Side-chain recognition between a nanobody and a Streptomyces Tyr recombinase domain-containing protein

Target sequence: MLTHTPTPLVTGARSRARDAGRAAALLVWIASRPRTGHRLTAFFATLYYAGLRPEEAVALRVEDAVLPSTGWGELRVHTAAPEVGKQWTDDGEVHETRDLKGRASGDTRTVPAHPALASILHTLVAQDQLTAGDLFFPGEKGGLLAGSVYRRAWDKARTAVLTEREYSSPVGKRVYDLRHTCLTTWLNHGIPPAQVAEWAGNSVPVLLSTYARCITGQTVELQQRIEGPQKLPDAPLVPGPRGSLSPPLPRAPGRAR

Starting nanobody (VHH) sequence: EVQLVESGGGVVQPGGSLRLSCAASGFTFSFFNMSWVRQAPGKGPEWVSWIFLGSSKIFYADSVKGRFTISRDNSKNTLYLQMNSLRPEDTALYYCATDFGFPPVLYSSSQGTLVTVSS

Computed backbone of the complex, before any changes:
């Protein structure tokens, strides 16, 4: 069983908080949005923890999930088949909306649901009183969550939370980057590429061509893991003015409390 | 609107105890992991403890293991740190912070609460 380790704190380093990635801050901001914040946060969590494509996540129904209150769960993900004359790409954006709307019963794959994701989705089912046939993440009118909606929410979060330098960075710029982060994390934790490809719904050649840098760059870390006990990565801290850490709260026009 | 507010700090003699609280508001607290971080005068921030969003997994810095206990109550949106057998080197400004898995990035919107351990 793959264990996806939660984010540990590492002590002893000088703070580099100003330059740190802002995943928690982005999702806290999204979770603070009225009416839909909790649902959108759970949607982004699904991409981040389980590596789904956005078009797969918007179609996910409660009956597709096994969600214990603690521990690992699982998701049965319905993979979209290519339309005649088209192929799946790992960037997903080319096929995002059309494939989801055309498929209800294609091939499935089983994806492990990290304990954090399982807990989030379990809580969401209770909060929104969802039943087996319901979508986890419906749009406001009850249908599939539109790509324009979740992309806009992500960009608003980035605008509100990131410094100008961070916003200009390509890292985390697109919603699909949450899936890339998940797959990269699996590869960096030493999960065999064939297993990552199976969970991700990629062929092995597609996975290797897209993520080759992660695979080839692991030698030093793997040598260190063979030599000794666990080694945890450093975690940056975000110091703030006079005894507080810097808040990531938004300043963009049109934000709601 | 997103707020993390610490309380429970104070002055205590070595060997004493304190219980810190962190009240969260304005976001879905139960979706996030929580940490306590401290910063001693003239030093950089130091991670103290971490608790999983469902409380099933907990980590402590070696310097506090066996003396400090982290807990959370998701129904009250509150994080706690019980600090026993306090030592002068525990003197610091303590903050709570959130994270959301990997990469590990802490967020805090708080001023912290001061703990002073002196004889």
């Amino acid at each position: 069983m793959l264990t996806h380790t939660p984010t540990p704190l590492v002590t002893g380093a000088r703070s580099r908080a100003r330059d740190a990635g802002r995943a928690a801050a982005l999702l806290v901001w999204i979770a603070s949005r009225p009416r839909t914040g909790h649902r959108l946060t759970a949607f982004f969590a699904t991409l981040y923890y389980a590596g789904l494509r956005p078009e797969e996540a918007v179609a996910l129904r409660v009956e597709d999930a096994v969600l214990p209150s603690t521990g690992w769960g699982e998701l049965r993900v319905h993979t979209a088949a290519p339309e005649v004359g088209k192929q799946w790409t790992d960037d997903g954006e080319v096929h995002e909306t059309r494939d989801l709307k055309g498929r209800a019963s294609g091939d499935t794959r089983t994806v492990p649901a990290h304990p954090a994701l399982a807990s989030i989705l379990h809580t969401l089912v209770a909060q929104d009183q969802l039943t087996a046939g319901d979508l986890f993440f419906p749009g406001e009118k009850g249908g599939l969550l539109a790509g324009s909606v979740y992309r806009r929410a992500w960009d608003k979060a980035r605008t509100a939370v990131l410094t100008e330098r961070e916003y200009s960075s390509p890292v985390g710029k697109r919603v699909y980057d949450l899936r890339h982060t998940c797959l990269t994390t699996w590869l960096n934790h030493g999960i065999p590429p064939a297993q990552v490809a199976e969970w991700a719904g990629n062929s092995v050649p597609v996975l290797l061509s897209t993520y080759a840098r992660c695979i080839t760059g692991q030698t030093v870390e793997l040598q260190q893991r063979i030599e000794g006990p666990q080694k945890l990565p450093d975690a940056p801290l975000v110091p703030g003015p006079r005894g507080s850490l810097s808040p990531p709260l938004p300043r963009a026009p049109g934000r709601a409390r | 609107e997103v707020q993390l507010v610490e309380s429970g700090g104070g002055v205590v003699q070595p060997g004493g105890s304190l219980r810190l609280s962190c009240a969260a508001s304005g976001f879905t607290f139960s979706f996030f992991n929580m940490s306590w971080v401290r910063q001693a005068p003239g030093k950089g921030p130091e991670w103290v403890s971490w608790i999983f969003l469902g409380s099933s997994k907990i980590f402590y810095a070696d310097s506090v293991k066996g003396r400090f206990t982290i807990s959370r109550d998701n129904s009250k949106n509150t994080l706690y740190l019980q600090m026993n057998s306090l030592r002068p080197e525990d003197t610091a400004l303590y903050y709570c912070a959130t994270d959301f898995g990997f990469p590990p990035v802490l967020y805090s919107s708080s001023q912290g609460t001061l703990v002073t351990v002196s004889s």

The site is helical and largely nonpolar. Binder Phe27 and Phe32 cover target Val28 and Ala31, while binder Phe31 and Leu53 meet around target Ile120. The binder loop carrying Phe100, Gly101 and Phe102 lies against target Tyr48 and Tyr49. Numbering is sequential along each chain, not by an antibody scheme.

All structures and outcomes here are computed, and none comes from an assay. Each round edits the parent sequence, meaning the best binder so far.

Round 1. My read on Leu53Tyr with Tyr107Trp is a large loss in predicted affinity. In the parent sequence, Leu53 rests on target Ala116 and Ile120, and Tyr107 on target Ala25 and Val28. The variant cannot be placed reliably. Both replacements are larger and may crowd these helical surfaces, but either could be responsible.

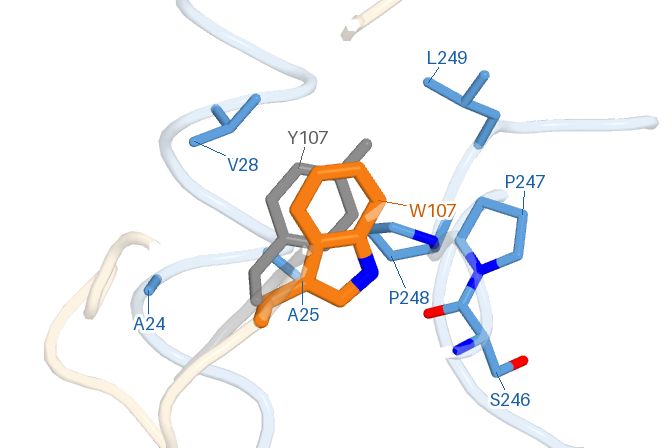
Tyr107Trp near target Ala25 and Val28, with the old side chain gray, the new one orange and target residues blue. Each close-up shows one of several predicted models, with close polar atoms joined by dashes; a bond that most other predictions lack is treated as absent in the text.

Round 2. For predicted binding to the target, Val105Thr is about neutral. Valine touches target Ala20 and Gly21, whereas the similarly shaped threonine keeps only Gly21 in a shifted pose. This spot seems to tolerate a hydroxyl without rewarding it, and Val105 stays.

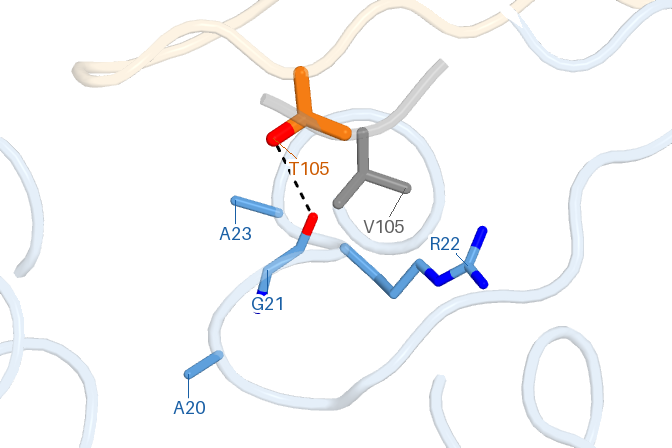
Val105Thr beside target Ala20, Gly21, Arg22 and Ala23.

Round 3. The modelled interface after Leu53Phe and Pro104Gly is plausibly far less stable. Beforehand, Leu53 meets target Ala116 and Ile120, and Pro104 has no lasting partner. Afterwards, no dependable binding mode emerges. A rigid ring may fit poorly where branched leucine sits, although this pair alone cannot separate the edits.

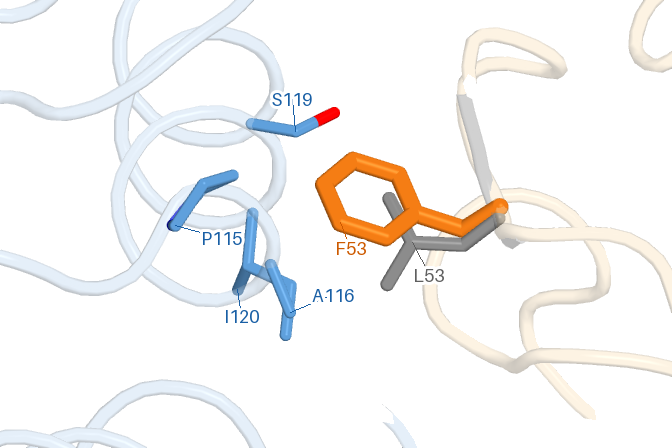
Leu53Phe overlaid on the parent pose, near target Ala116 and Ile120.

Round 4. The Pro104Gly and Val105Asn variant is a keeper, predicted to bind better, and becomes the parent sequence. Gly104 grazes target Leu9, Val10 and Thr11. Residue 105 leaves target Ala20 and Gly21 to touch Ala23 and hydrogen-bond to the Ala24 backbone. The pose moves, and binder Phe102 loses its backbone hydrogen bond to target Tyr48. Glycine's flexibility may help asparagine reach its partner, and its acceptance here points to Leu53Phe as the likelier problem in round 3.

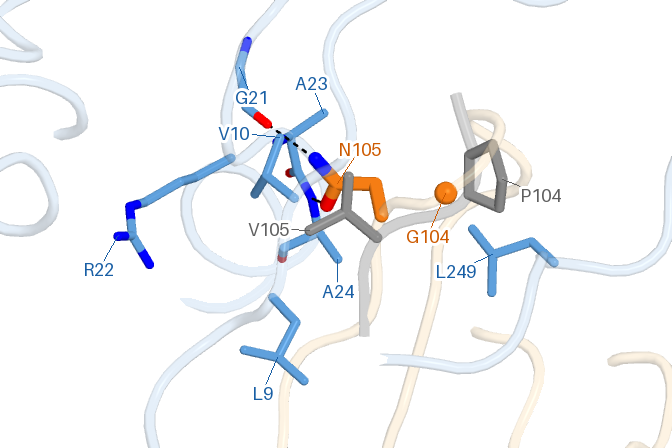
Pro104Gly and Val105Asn near target Leu9, Val10, Ala23 and Ala24.

Round 5. Pro103Phe with Asn105Val reads as a probable gain in computed affinity, and both edits carry forward. Pro103 only brushes target Thr11, whereas phenylalanine lies against target Ala20. The restored Val105 gives up asparagine's hydrogen bond and touches target Gly21. In the adjusted pose, binder Phe102 regains its bond to target Tyr48 and its contact with Tyr49. Added nonpolar contact and a reseated loop could together explain the gain.

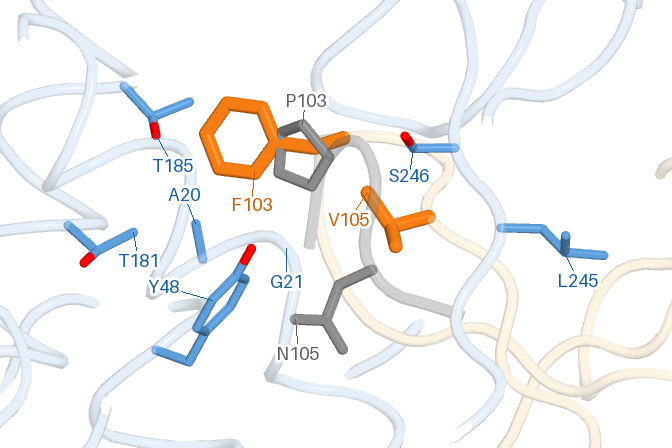
Pro103Phe and Asn105Val near target Ala20, Gly21, Tyr48 and Thr181.

Round 6. For predicted binding, Phe31Tyr with Lys57Phe is strongly detrimental. Phe31 nestles among target His38, Thr41, Ile120 and Thr123, while Lys57 makes no persistent contact. The variant's placement is uncertain. Burying a hydroxyl at position 31 may be costly, but a contribution from Lys57Phe cannot be excluded.

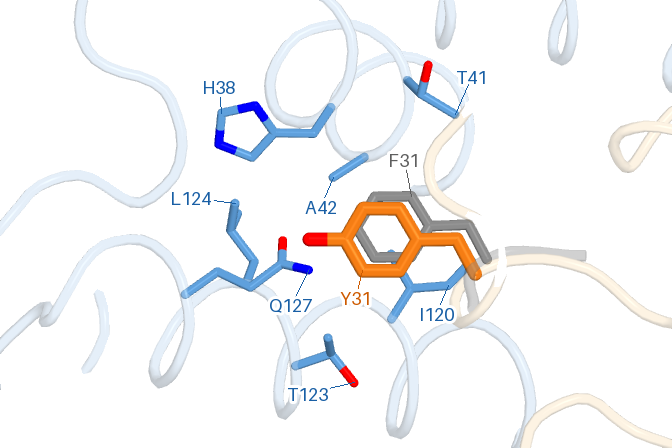
Phe31Tyr overlaid on the parent pose, among target His38, Thr41, Ile120 and Thr123.

Round 7. After Phe100Tyr and Phe102Ile, the interface is expected to be much less stable. Phe100 ordinarily sits among target Ala23, Ala24, Leu27, Ala45, Tyr48 and Tyr49, and Phe102 against target Tyr48, Tyr49 and Thr185. No convincing complex forms with the edits. The cause could be a hydroxyl entering a mostly nonpolar pocket, the loss of the neighbouring ring, or both.

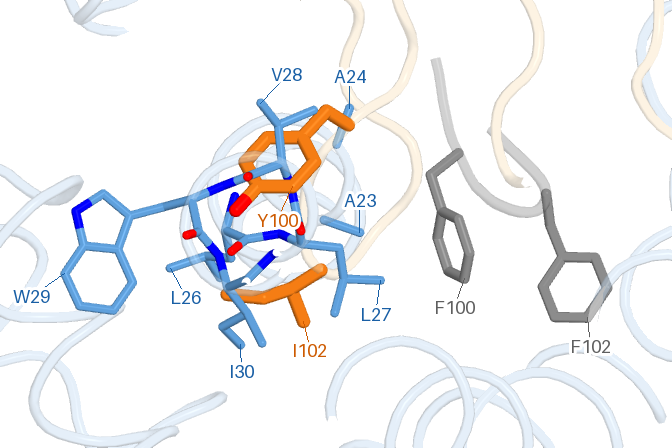
Phe100Tyr and Phe102Ile overlaid on the parent pose, with target Ala23, Ala24, Leu27 and Val28.

Round 8. The Phe102Met and Gly104Val variant is one to drop, with far worse predicted binding. Methionine keeps the backbone bond to target Tyr48 and the same packing partners, while residue 104 trades a faint contact with target Pro247 for one with Thr7 as the pose moves. These contacts do not explain the loss. Methionine may match the tyrosines less well than a flat ring, or valine may restrict the loop.

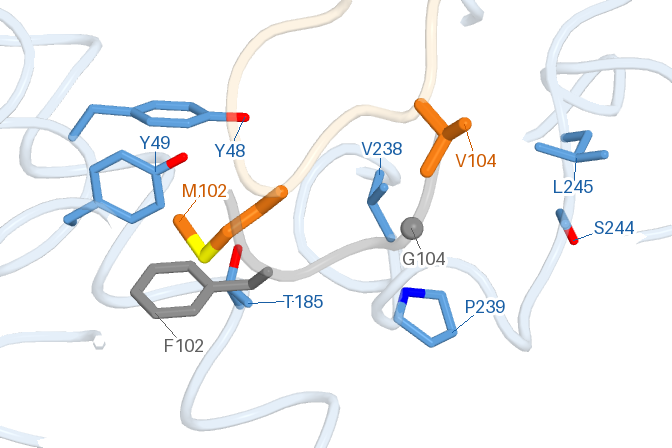
Phe102Met and Gly104Val with target Tyr48, Tyr49 and Thr185.

Round 9. My read on Trp50Ile with Leu53Met is a steep fall in predicted affinity. Leu53 contacts target Ala116, Ser119 and Ile120 in the parent sequence, and the variant finds no trustworthy pose. Trp50 has no regular target partner but may brace the binding loops, so either lost support or a poorer fit at 53 is plausible.

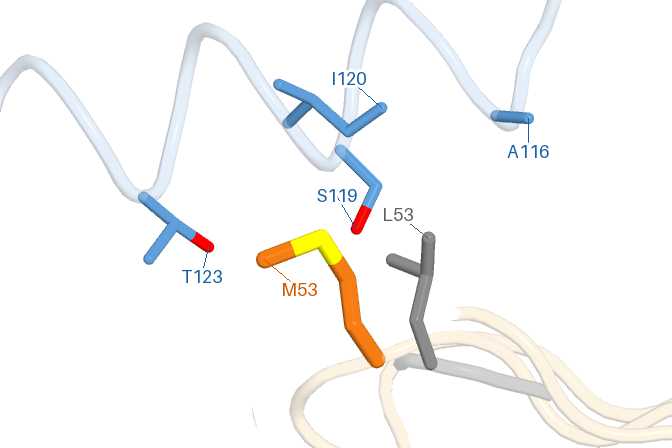
Leu53Met beside target Ala116, Ser119, Ile120 and Thr123.

Round 10. For modelled binding to the target, Gly54Asn is beneficial, and it joins the parent sequence. Glycine only skims target Ser119, whereas asparagine, with a shift in pose, hydrogen-bonds to the backbone of target Ser69. Loops often leave backbone groups available to an amide side chain, so this new bond is a likely source of the gain.

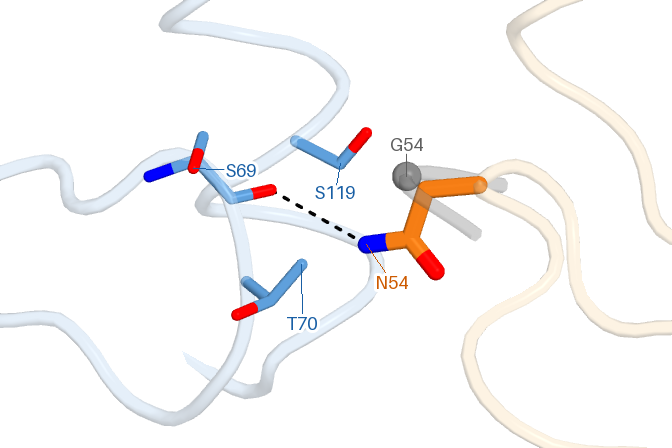
Gly54Asn with target Ser69, Thr70 and Ser119.

Round 11. The computed interface after Phe59Val and Leu106Ile is plausibly much less stable. Neither original residue holds a target contact, nor does Val59, but Ile106 reaches target Pro6 and Leu9. The altered pose brings binder Phe103 to target Tyr48 and binder Val105 to target Ala24, while binder Leu53 leaves target Ser119. The contacts offer no clear explanation, and new ones evidently need not mean improvement.

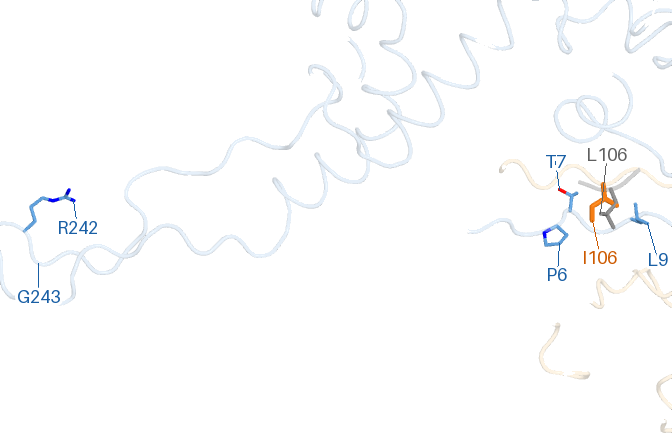
Leu106Ile near target Pro6, Thr7 and Leu9.

Round 12. The Phe102Leu variant is dropped, as it is predicted to bind far worse. Leucine retains the backbone bond to target Tyr48 but no longer packs against that residue, touching target Tyr49, His114 and Thr185. As the pose shifts, binder Phe100 gains target Ile120 and binder Leu53 loses target Ser119. This lone edit suggests that position 102 needs phenylalanine's shape as well as its hydrophobicity.

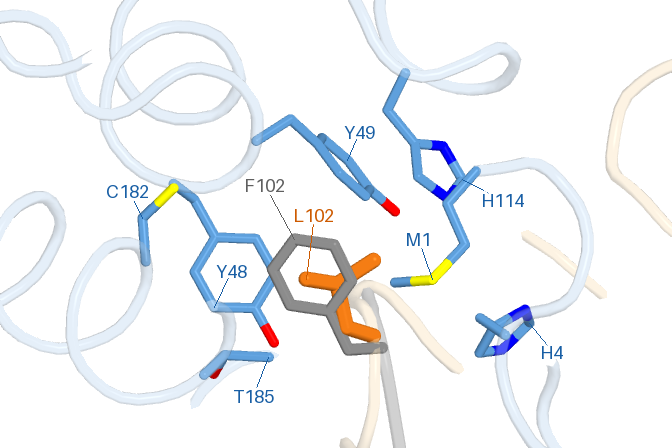
Phe102Leu among target Tyr48, Tyr49, His114 and Thr185.

Round 13. I read Phe31Ile with Phe102Trp as a large loss in expected affinity. Ile31 keeps target Thr41 and Ile120 but loses His38 and Thr123. Trp102 preserves phenylalanine's contacts, adding target His114 and a hydrogen bond to the Tyr48 backbone. Binder Phe100 gains target Ile120, but binder Asn54 loses its bond to target Ser69. An underfilled pocket at 31, or displacement by the larger ring at 102, may outweigh the additions.

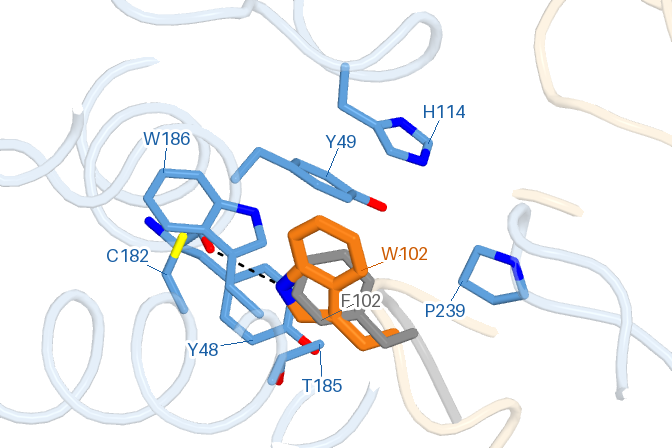
Phe102Trp among target Tyr48, Tyr49, His114 and Thr185.

Round 14. For predicted binding, Phe59Glu is detrimental, though less severely. Neither side chain steadily engages the target, so the effect appears indirect. In the shifted pose, binder Phe100 and Phe102 reach target Ile120 and His114 respectively, and binder Leu53 leaves target Ser119. Phe59 may support the adjacent binder loop in a way that charged glutamate cannot.

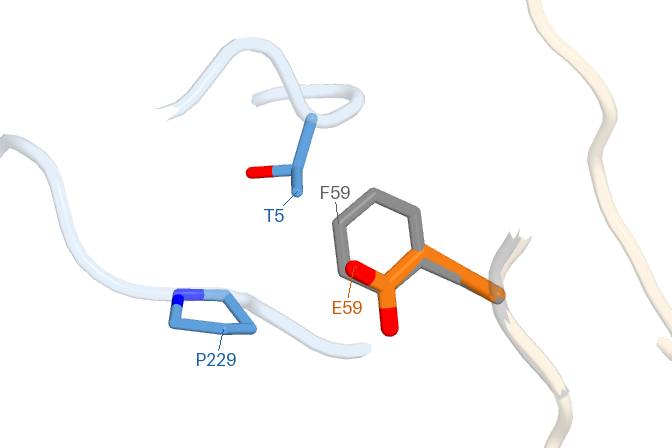
Phe59Glu with target Thr5 and Pro229.

Round 15. The modelled interface after Trp50Asp and Phe59Arg is plausibly far less stable. Neither aromatic residue consistently touches the target, yet the variant has no well-defined placement. Replacing both rings with charges may disturb the nanobody's own packing, though the two effects cannot be separated.

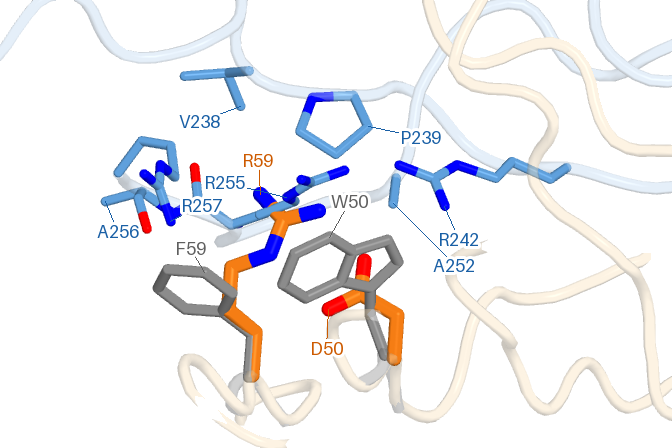
Trp50Asp and Phe59Arg overlaid on the parent pose, with target Val238, Pro239 and Arg242.

The best design is that of round 10, which differs from the start by Gly54Asn, Pro103Phe and Pro104Gly and is predicted to bind far better, in a confidently modelled complex.

Final sequence: EVQLVESGGGVVQPGGSLRLSCAASGFTFSFFNMSWVRQAPGKGPEWVSWIFLNSSKIFYADSVKGRFTISRDNSKNTLYLQMNSLRPEDTALYYCATDFGFFGVLYSSSQGTLVTVSS

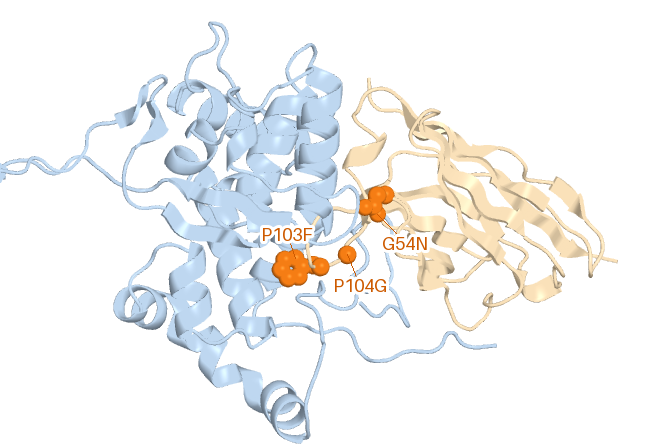
The final complex, with the target pale blue, the binder pale orange and side chains that differ from the start as orange spheres.

For this target, the predictions favor an aromatic binding face spread over the helices. Binder Phe100 fills the pocket between target Leu27, Ala45 and the tyrosine pair, binder Phe102 lies against target Tyr48, Tyr49 and Thr185, and binder Phe31 spans target His38 to Thr123. The backbones of binder Gly101 and Phe102 hydrogen-bond to those tyrosines, while binder Val2, Phe27, Phe32 and Tyr107 surround target Val28. The preference for phenylalanine is clearest at 102, since the evidence at 31 and 100 comes from paired edits.

Around this core, the favored binder has leucine at 53, asparagine at 54 to reach the target Ser69 backbone, and phenylalanine at 103, against target Ala20 and Thr181, followed by glycine at 104. Position 105 appears more forgiving of small side chains. The predictions disfavor reshaping Phe102 or putting glutamate at 59. With less certainty about the individual edits, they also argue against hydroxyls on Phe31 or Phe100, replacements for Leu53, and removing the rings at 50 and 59, even though those rings make no steady contact with the target.